Client: What stands out about this site?

Consultant: A tryptophan in a loop of the target, flanked by glutamates. The target is a Cupin 2 conserved barrel domain-containing protein from Bacteroidota, possibly just one domain of it. All structures and binding outcomes here are computed, not measured.

Client: The binder is a nanobody, numbered sequentially rather than by an antibody scheme.

Target: MINIKVKREKMNAVFTKHHLRGLPFDAVIHHFSEKDQHEHIHDHPFSFTTHILKGSYIERIYEIFENGTYKSSEHHRKEGTSHFVPANTIHEIIELPEGECFTVIRPSEWEKETYFYKFEDGKAFKRKWNLRKFRPIG

Starting binder: QVQLQESGGGLVEAGGSLRLSCLGSGLDFDDYQMGWFRQAPGKEREFVASIRRLDGSTNYADSVKGRFTISRDNAKNTVYLQMSSLKPEDTAVYYCAGLTLLLHSVWGQGTQVTVSS

This is the structural model for those sequences.
């Protein structure tokens, strides 16, 4: 534990990850400094538990139906709480009530490709991480 | 520059075995959870197997459990997929892939596996 090394990666202007190396397990600190912007709605490669260390965030979670329509709900994830995130959860950060938020997660086994999503005219679209073109769902 | 190169694909009869290899260059496998995905014609690419960086724990799609084994040799920057009891449904292009803990992924160009009935 004492010899922890940090590998930092700035994902964009408003989101930085800090990989904590040297632990007997993997851990990543996420620092959100603004709400999500442009092409940021996503799912995850694995399931994990998020622990809110400082600040809070409000997220919008999407459910997509077989016909390509969708619904959403908003959840406030408050300081000092934890919650489980299934890999197929589709979400975005829409608000940081305290201006920033720090979380920690423990990654688990890779189980799926990560997709990005967009929602236009009542319909859902997805694309792979490395491709530019969104395709309709349904 | 980061590259993954698959090899070992080919034509095999049902019930047979095949071993795929994936050689990485320009990357440190210690930074990656490694995996295999496959894409049959006209279908979406699907997860096959993965192996974690630290403890080497593995994960498999239900359709391949008990038939496929993933392993890695970090000293050789190589990941393997041992495939046995192959079925025609296993026919696909198989992709080697890596995922960092910061969720960046890298992908190979794929190798064709064809299982004849």
């Amino acid at each position: 534990m004492i010899n922890i090394k940090v590998k930092r990666e700035k994902m964009n202007a408003v989101f930085t990850k800090h990989h904590l190396r040297g632990l007997p397990f993997d851990a990543v600190i996420h620092h959100f400094s603004e709400k999500d912007q442009h092409e940021h709605i996503h799912d995850h490669p694995f399931s994990f538990t998020t622990h809110i260390l400082k600040g809070s965030y409000i997220e919008r979670i999407y459910e997509i139906f077989e016909n390509g329509t969708y619904k959403s709900s908003e959840h406030h994830r408050k300081e000092g709480t934890s919650h489980f995130v299934p890999a197929n959860t589709i979400h975005e950060i829409i608000e940081l009530p305290e201006g920033e938020c720090f979380t920690v997660i423990r990654p688990s086994e890779w189980e799926k490709e990560t997709y990005f999503y967009k929602f236009e005219d009542g319909k859902a679209f997805k694309r792979k991480w490395n491709l530019r073109k969104f395709r309709p769902i349904g | 520059q980061v590259q993954l190169q698959e090899s070992g694909g080919g034509l095999v009869e049902a019930g047979g075995s095949l071993r795929l290899s994936c050689l990485g260059s320009g990357l440190d496998f210690d930074d990656y959870q490694m995996g295999w995905f496959r894409q049959a014609p006209g279908k979406e690419r699907e997860f096959v197997a993965s192996i974690r960086r630290l403890d080497g724990s593995t994960n498999y799609a239900d359709s391949v459990k008990g038939r496929f084994t993933i392993s890695r040799d970090n000293a050789k920057n190589t990941v393997y997929l041992q495939m046995s009891s192959l079925k025609p449904e296993d026919t696909a292009v198989y992709y080697c892939a890596g995922l960092t803990l910061l969720l960046h992924s890298v992908w190979g160009q794929g190798t064709q596996v064809t299982v004849s009935s």

How do they meet?

Consultant: That tryptophan, W110, lies against the binder's Q33, F37, F47, S50, A97 and L99. The binder's CDR3 also reaches target strand residues E9, K17 and H19. Each variant is compared with the reference, the best design so far, and all swaps are in the binder.

Client: What does S57K+L99M do?

Consultant: It is predicted to strengthen binding and becomes the reference. In CDR2, S57 only grazes the target's E109, whereas lysine lies along it and forms a salt bridge. In CDR3, methionine keeps leucine's hydrophobic contacts with the target's P45, F46 and W110. The new charge pair is a plausible cause, but neither swap is tested alone.

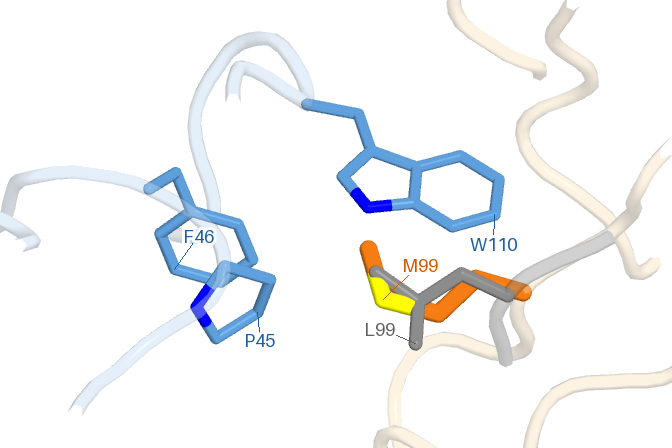
L99M beside target P45, F46 and W110, with the old side chain in gray, the new in orange and target residues in blue. Here and below, any dashes link polar atoms that lie close in one sampled model; the text follows the consensus of the predictions, so the two can differ.

Client: And L102I, in CDR3?

Consultant: Predicted affinity falls. Leucine touches the target's E9 and K17 and hydrogen-bonds to K17 through its backbone. Isoleucine touches E9 and H19 but loses K17, and the binder's H104 loses its hold on E9. Branching nearer the backbone may disturb this stretch of loop.

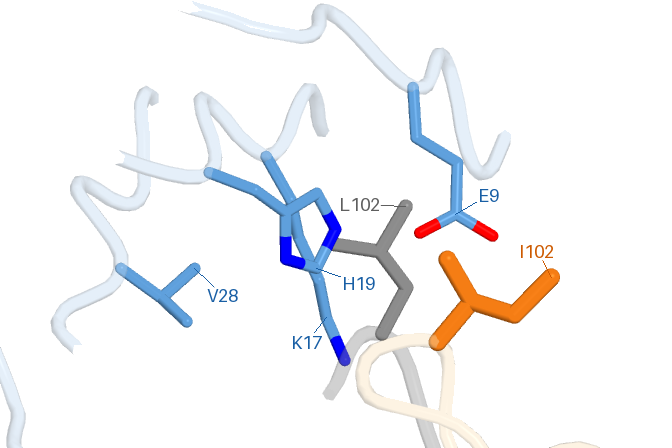
L102I with target E9, K17, H19 and V28.

Client: How about L103G+H104R, in the same loop?

Consultant: It ranks better, so both swaps join the reference. Glycine gives up leucine's contacts with the target's P45 and F46 and merely brushes K17. Arginine stays against E9 but lacks histidine's hydrogen bond to it and contact with M11. These losses don't explain the gain, though a positive charge near E9 or a more flexible loop might.

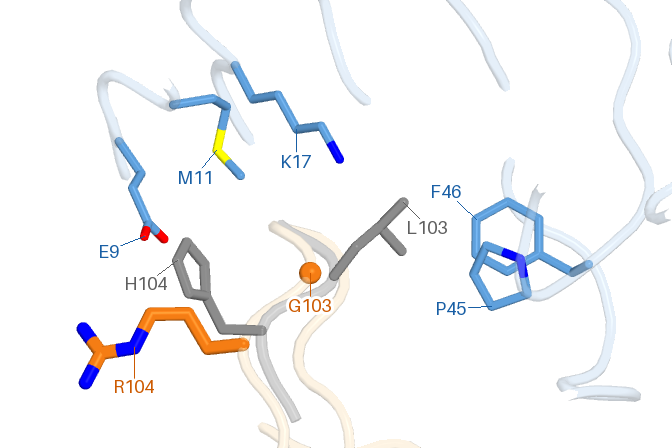
L103G+H104R with target E9, M11, K17, P45 and F46.

Client: What happens with L102F?

Consultant: It is expected to hurt. Leucine now rests against the target's E9, K17 and H19. Phenylalanine keeps E9 and H19, reaches K7, and trades the close fit against K17 for a backbone hydrogen bond. A rigid ring perhaps fits less well among these side chains.

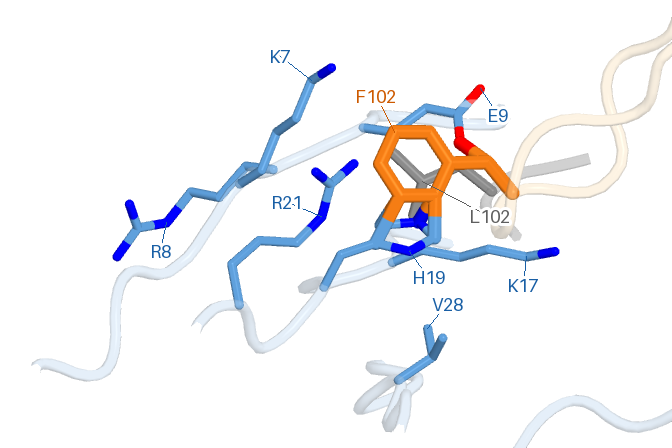
L102F amid target residues including K7, E9, K17 and H19.

Client: And L102F+R104K?

Consultant: That is expected to be a weaker binder than the reference. The ring again gains the target's K7 and loses K17, while lysine hardly reaches E9, so keeping the charge doesn't preserve arginine's contact. The binder's L101 gains R21 and a backbone hydrogen bond to H19 but leaves P107. Since L102F alone ranks worse, lysine's share is unclear.

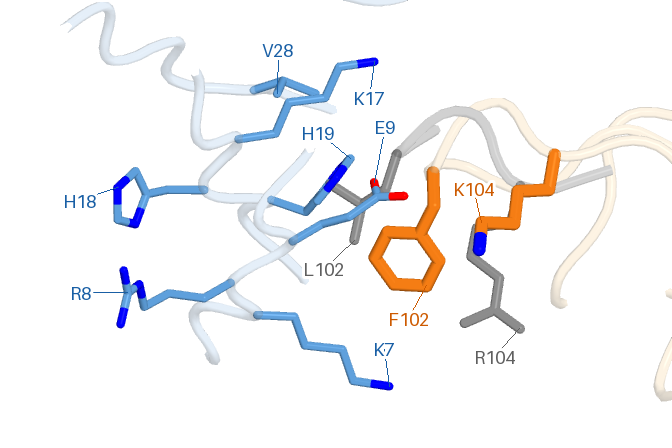
L102F+R104K near target K7, E9, K17 and H19.

Client: What about L101F+R104N?

Consultant: Predicted affinity falls sharply. In CDR3, L101 spans the target's H19, D26 and P107; phenylalanine keeps only H19 and adds R21. Short, neutral asparagine scarcely meets E9, and the binder's L102 loses K17. The binder's R52 gains S108, but CDR3 appears less well seated, through either swap or both.

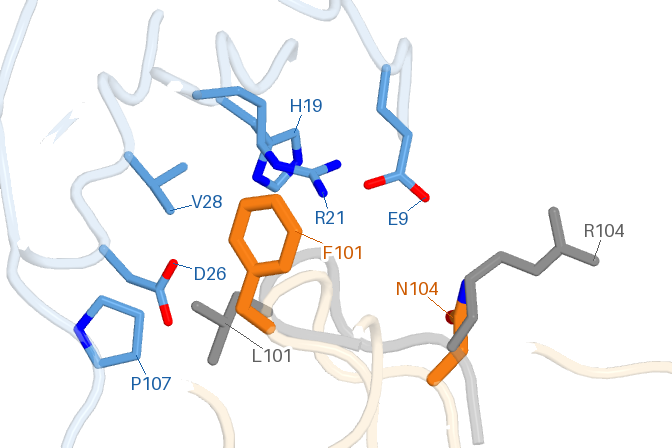
L101F+R104N with target residues including E9, H19, R21, D26 and P107.

Client: Where does Q33T+L54I land?

Consultant: It ranks far worse. Q33, in CDR1, hydrogen-bonds to the target backbone at S108 and W110 and touches E109 and W110. Threonine retains only the W110 contact, probably being too short for the rest. In CDR2, isoleucine meets the target's F25 and D26 just as leucine does. That points toward Q33T without isolating it.

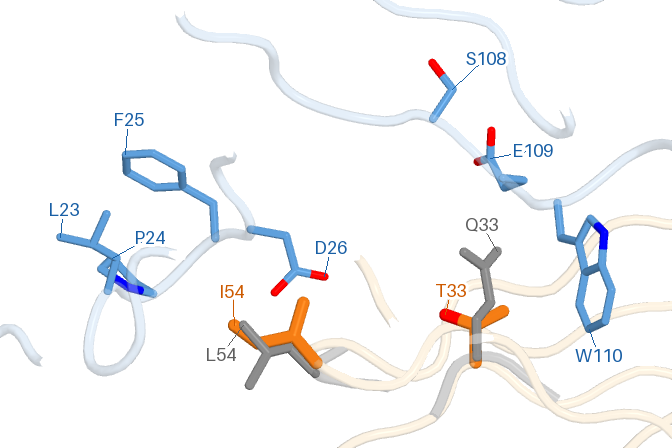
Q33T+L54I with target residues including F25, D26, S108, E109 and W110.

Client: How does L101T+L102I fare?

Consultant: It is predicted to weaken binding. Threonine hydrogen-bonds to the target's H19 and keeps D26, but loses P107. Isoleucine holds K17, adding a backbone hydrogen bond, while letting go of E9 and H19. The new bonds seemingly don't repay the surface the leucines cover.

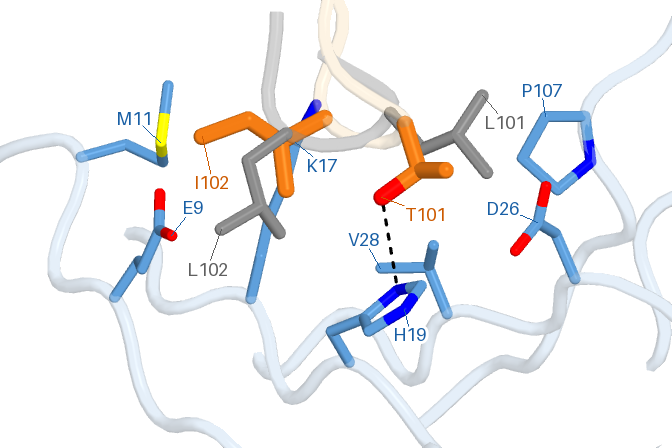
L101T+L102I with target residues including E9, K17, H19, D26 and P107.

Client: And Q33A+S50L?

Consultant: It is expected to hurt badly, and the binder can't be placed reliably. In the reference, Q33 and CDR2's S50 both touch the target's W110 and hydrogen-bond to its backbone. Neither new side chain can make such bonds, and leucine may also crowd the tryptophan.

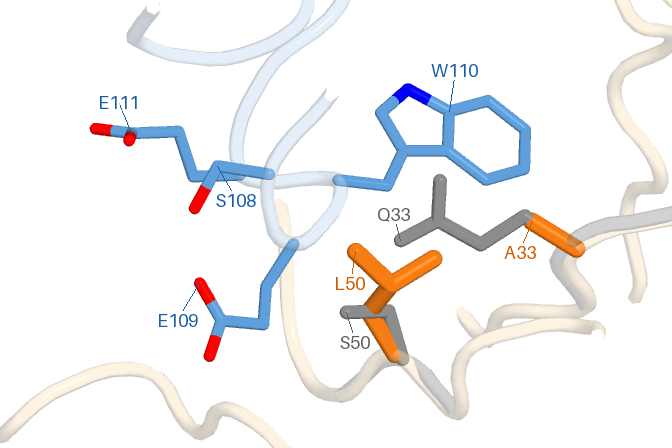
Q33A+S50L laid onto the reference pose, with target S108, E109, W110 and E111.

Client: What of R52S+R53I, in CDR2?

Consultant: Predicted affinity drops. R52 lies against the target's E109, while serine finds no lasting contact. Isoleucine removes R53's possible repulsion with the target's R21, but also its salt bridge to D26. The K57 bridge to E109 goes too, along with Q33's links to S108 and E109. These acidic residues seem to favor positive partners.

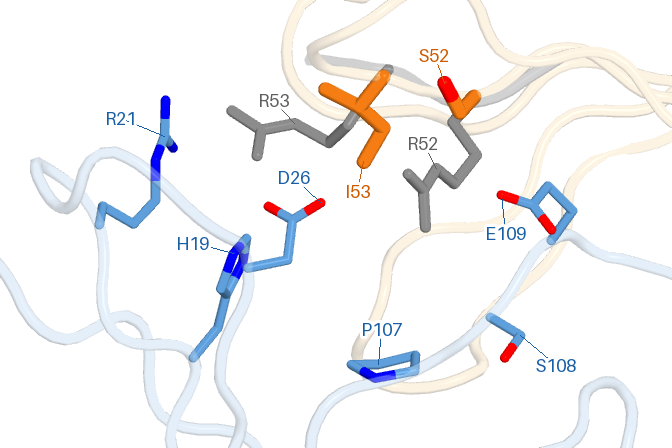
R52S+R53I with target residues including R21, D26 and E109.

Client: Suppose the swaps are K57L+A97Q?

Consultant: That is expected to be a much weaker binder, with no dependable binding geometry. Leucine cannot reproduce K57's salt bridge to the target's E109. A97, at the base of CDR3, sits against W110, where glutamine may not fit. Either could be responsible.

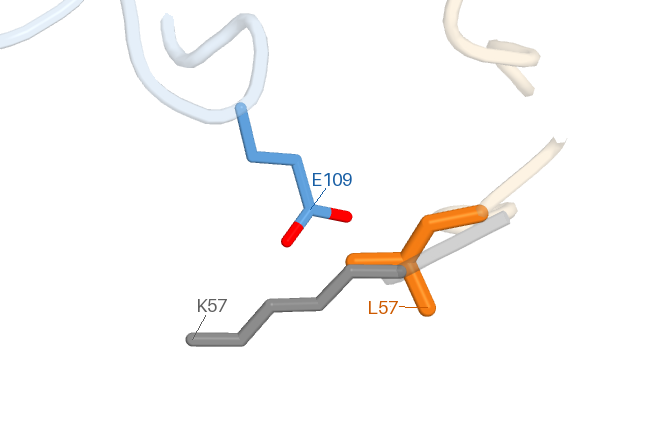
K57L beside target E109.

Client: What does G35R do by itself?

Consultant: It ranks far worse, and the binder's position becomes uncertain. G35, in CDR1, only skims the target's W110. Glycine's missing side chain probably leaves room for the tryptophan, room that a long, charged arginine would fill.

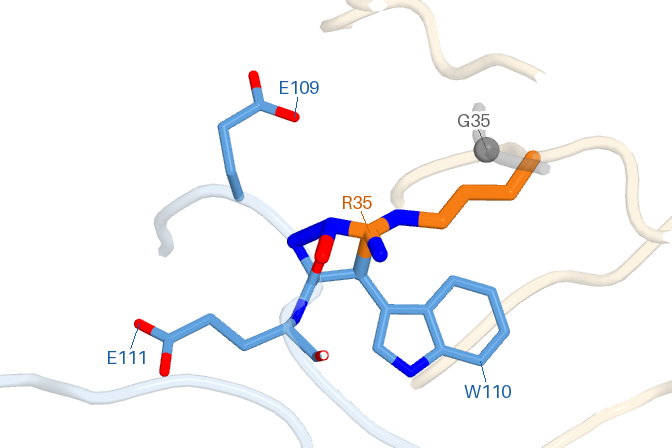
G35R with target E109, W110 and E111.

Client: And L54K+G103W?

Consultant: The pair is expected to hurt. Lysine keeps the target's D26 and hydrogen-bonds to the L23 backbone, but loses leucine's hydrophobic contact with F25. Tryptophan reaches the target's H44, P45, F46 and F48, where glycine only brushes K17. Losing F25 or stiffening CDR3 might outweigh that added surface; the contacts don't settle it.

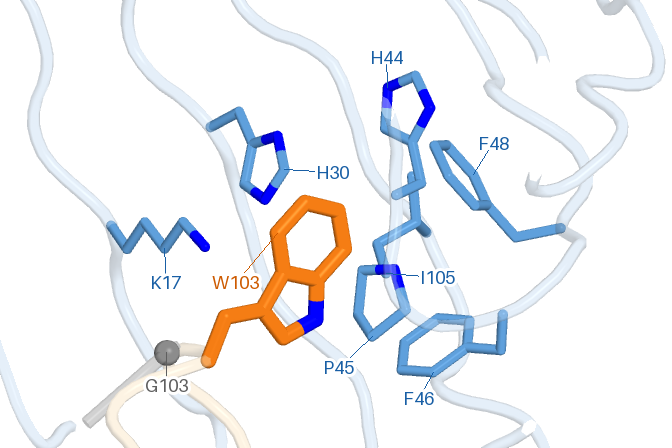
G103W with target residues including K17, H44, P45, F46 and F48.

Client: How about G98P, in CDR3?

Consultant: It is predicted to weaken binding greatly. Glycine lightly touches the target's W110; proline makes no consistent contact, and the binder shifts. Its D28 and D31 gain contacts with the target's K7, and Y32 with E9, but Q33 leaves E109 and W110. Proline's restricted backbone probably reshapes the loop beside the tryptophan.

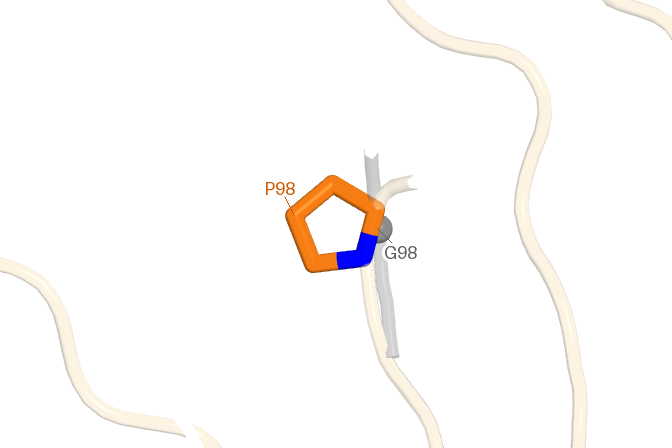
G98P, with the old binder laid onto the new pose and no target residue near enough to draw.

Client: What happens with S50F+R52F?

Consultant: Predicted affinity falls steeply, and no trustworthy arrangement emerges. Phenylalanine can supply neither S50's hydrogen bond to the target's W110 backbone nor R52's positive charge beside E109. The rings may also be too bulky for this part of CDR2.

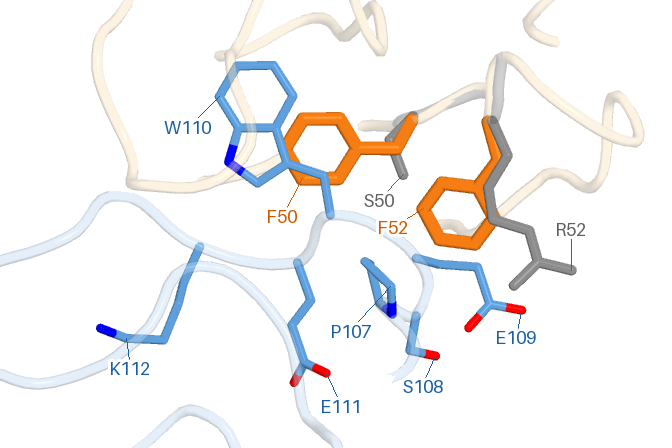
S50F+R52F laid onto the reference pose, beside target P107 through K112.

Client: And L101I+L102F?

Consultant: It ranks worse. Isoleucine gives up the fit against the target's H19, D26 and P107 for contact with R21 and a backbone hydrogen bond to H19. Phenylalanine behaves as it does alone, reaching K7 and holding K17 only through the backbone. L102F could account for the decline, so isoleucine's own effect is unresolved.

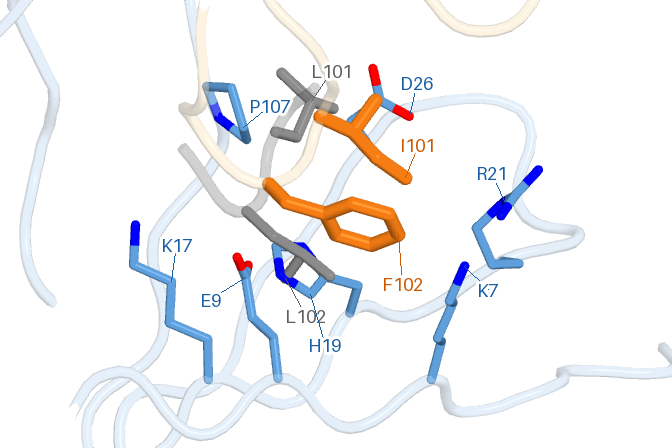
L101I+L102F with target K7, E9, K17, H19, R21, D26 and P107.

Client: What about S105Y, in CDR3?

Consultant: It is expected to help and enters the reference. Serine just grazes the target's W129, whereas tyrosine rests against W110, and the binder's L101 gains V28 and F46. Q33 loses its E109 contact and its hydrogen bonds to the S108 and W110 backbone. The added aromatic and hydrophobic contact apparently more than compensates.

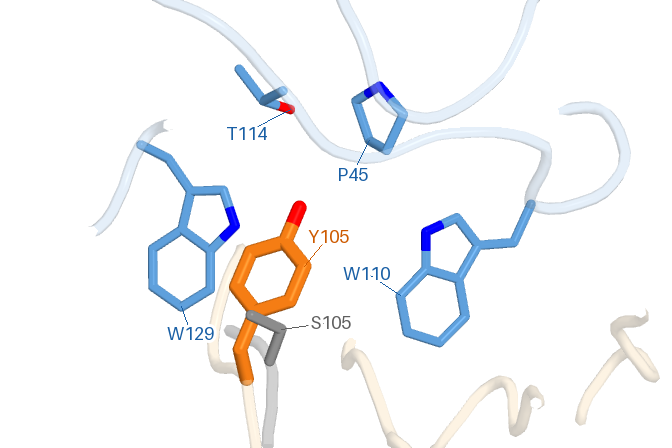
S105Y with target P45, W110, T114 and W129.

Client: Which design is best overall?

Consultant: The one carrying S57K+L99M+L103G+H104R+S105Y. It is expected to be a much stronger binder than the start, and its interface is modelled with confidence.

Final binder: QVQLQESGGGLVEAGGSLRLSCLGSGLDFDDYQMGWFRQAPGKEREFVASIRRLDGKTNYADSVKGRFTISRDNAKNTVYLQMSSLKPEDTAVYYCAGMTLLGRYVWGQGTQVTVSS

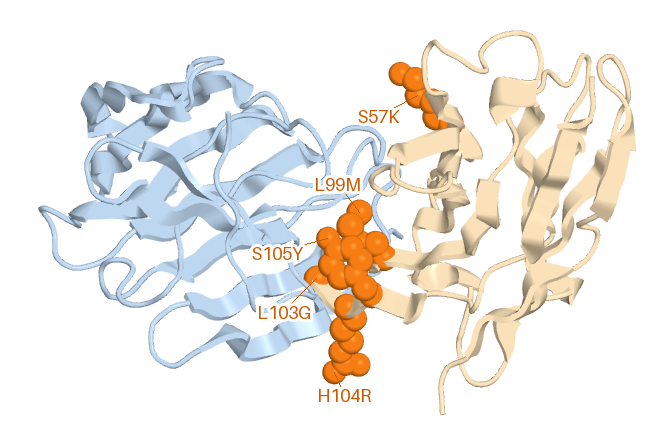
The final complex, with the target in pale blue, the binder in pale orange and side chains that differ from the start as orange spheres.

Client: So what does this target want from a binder?

Consultant: Above all, the predictions favor a roomy, largely hydrophobic cradle for its W110. The binder's F37, F47, M99 and Y105 line it, G35, A97 and G98 stay small, and S50 and N59 hydrogen-bond to the target backbone. Around it they favor complementary charges: binder K57 and R52 by target E109, R53 by D26, R104 by E9, R45 by E113, and D30 and D31 by R21. Along the target's strands, leucines at binder 101 and 102 suit the surface around H19, with glycine at 103. Several of these preferences rest on paired swaps or on modelled contacts alone.

The clearest things to avoid are arginine at 35, proline at 98, and isoleucine or phenylalanine at 102. More tentatively, the predictions discourage bulk at 50 or 97, shortening Q33, and stripping the positive charges from CDR2.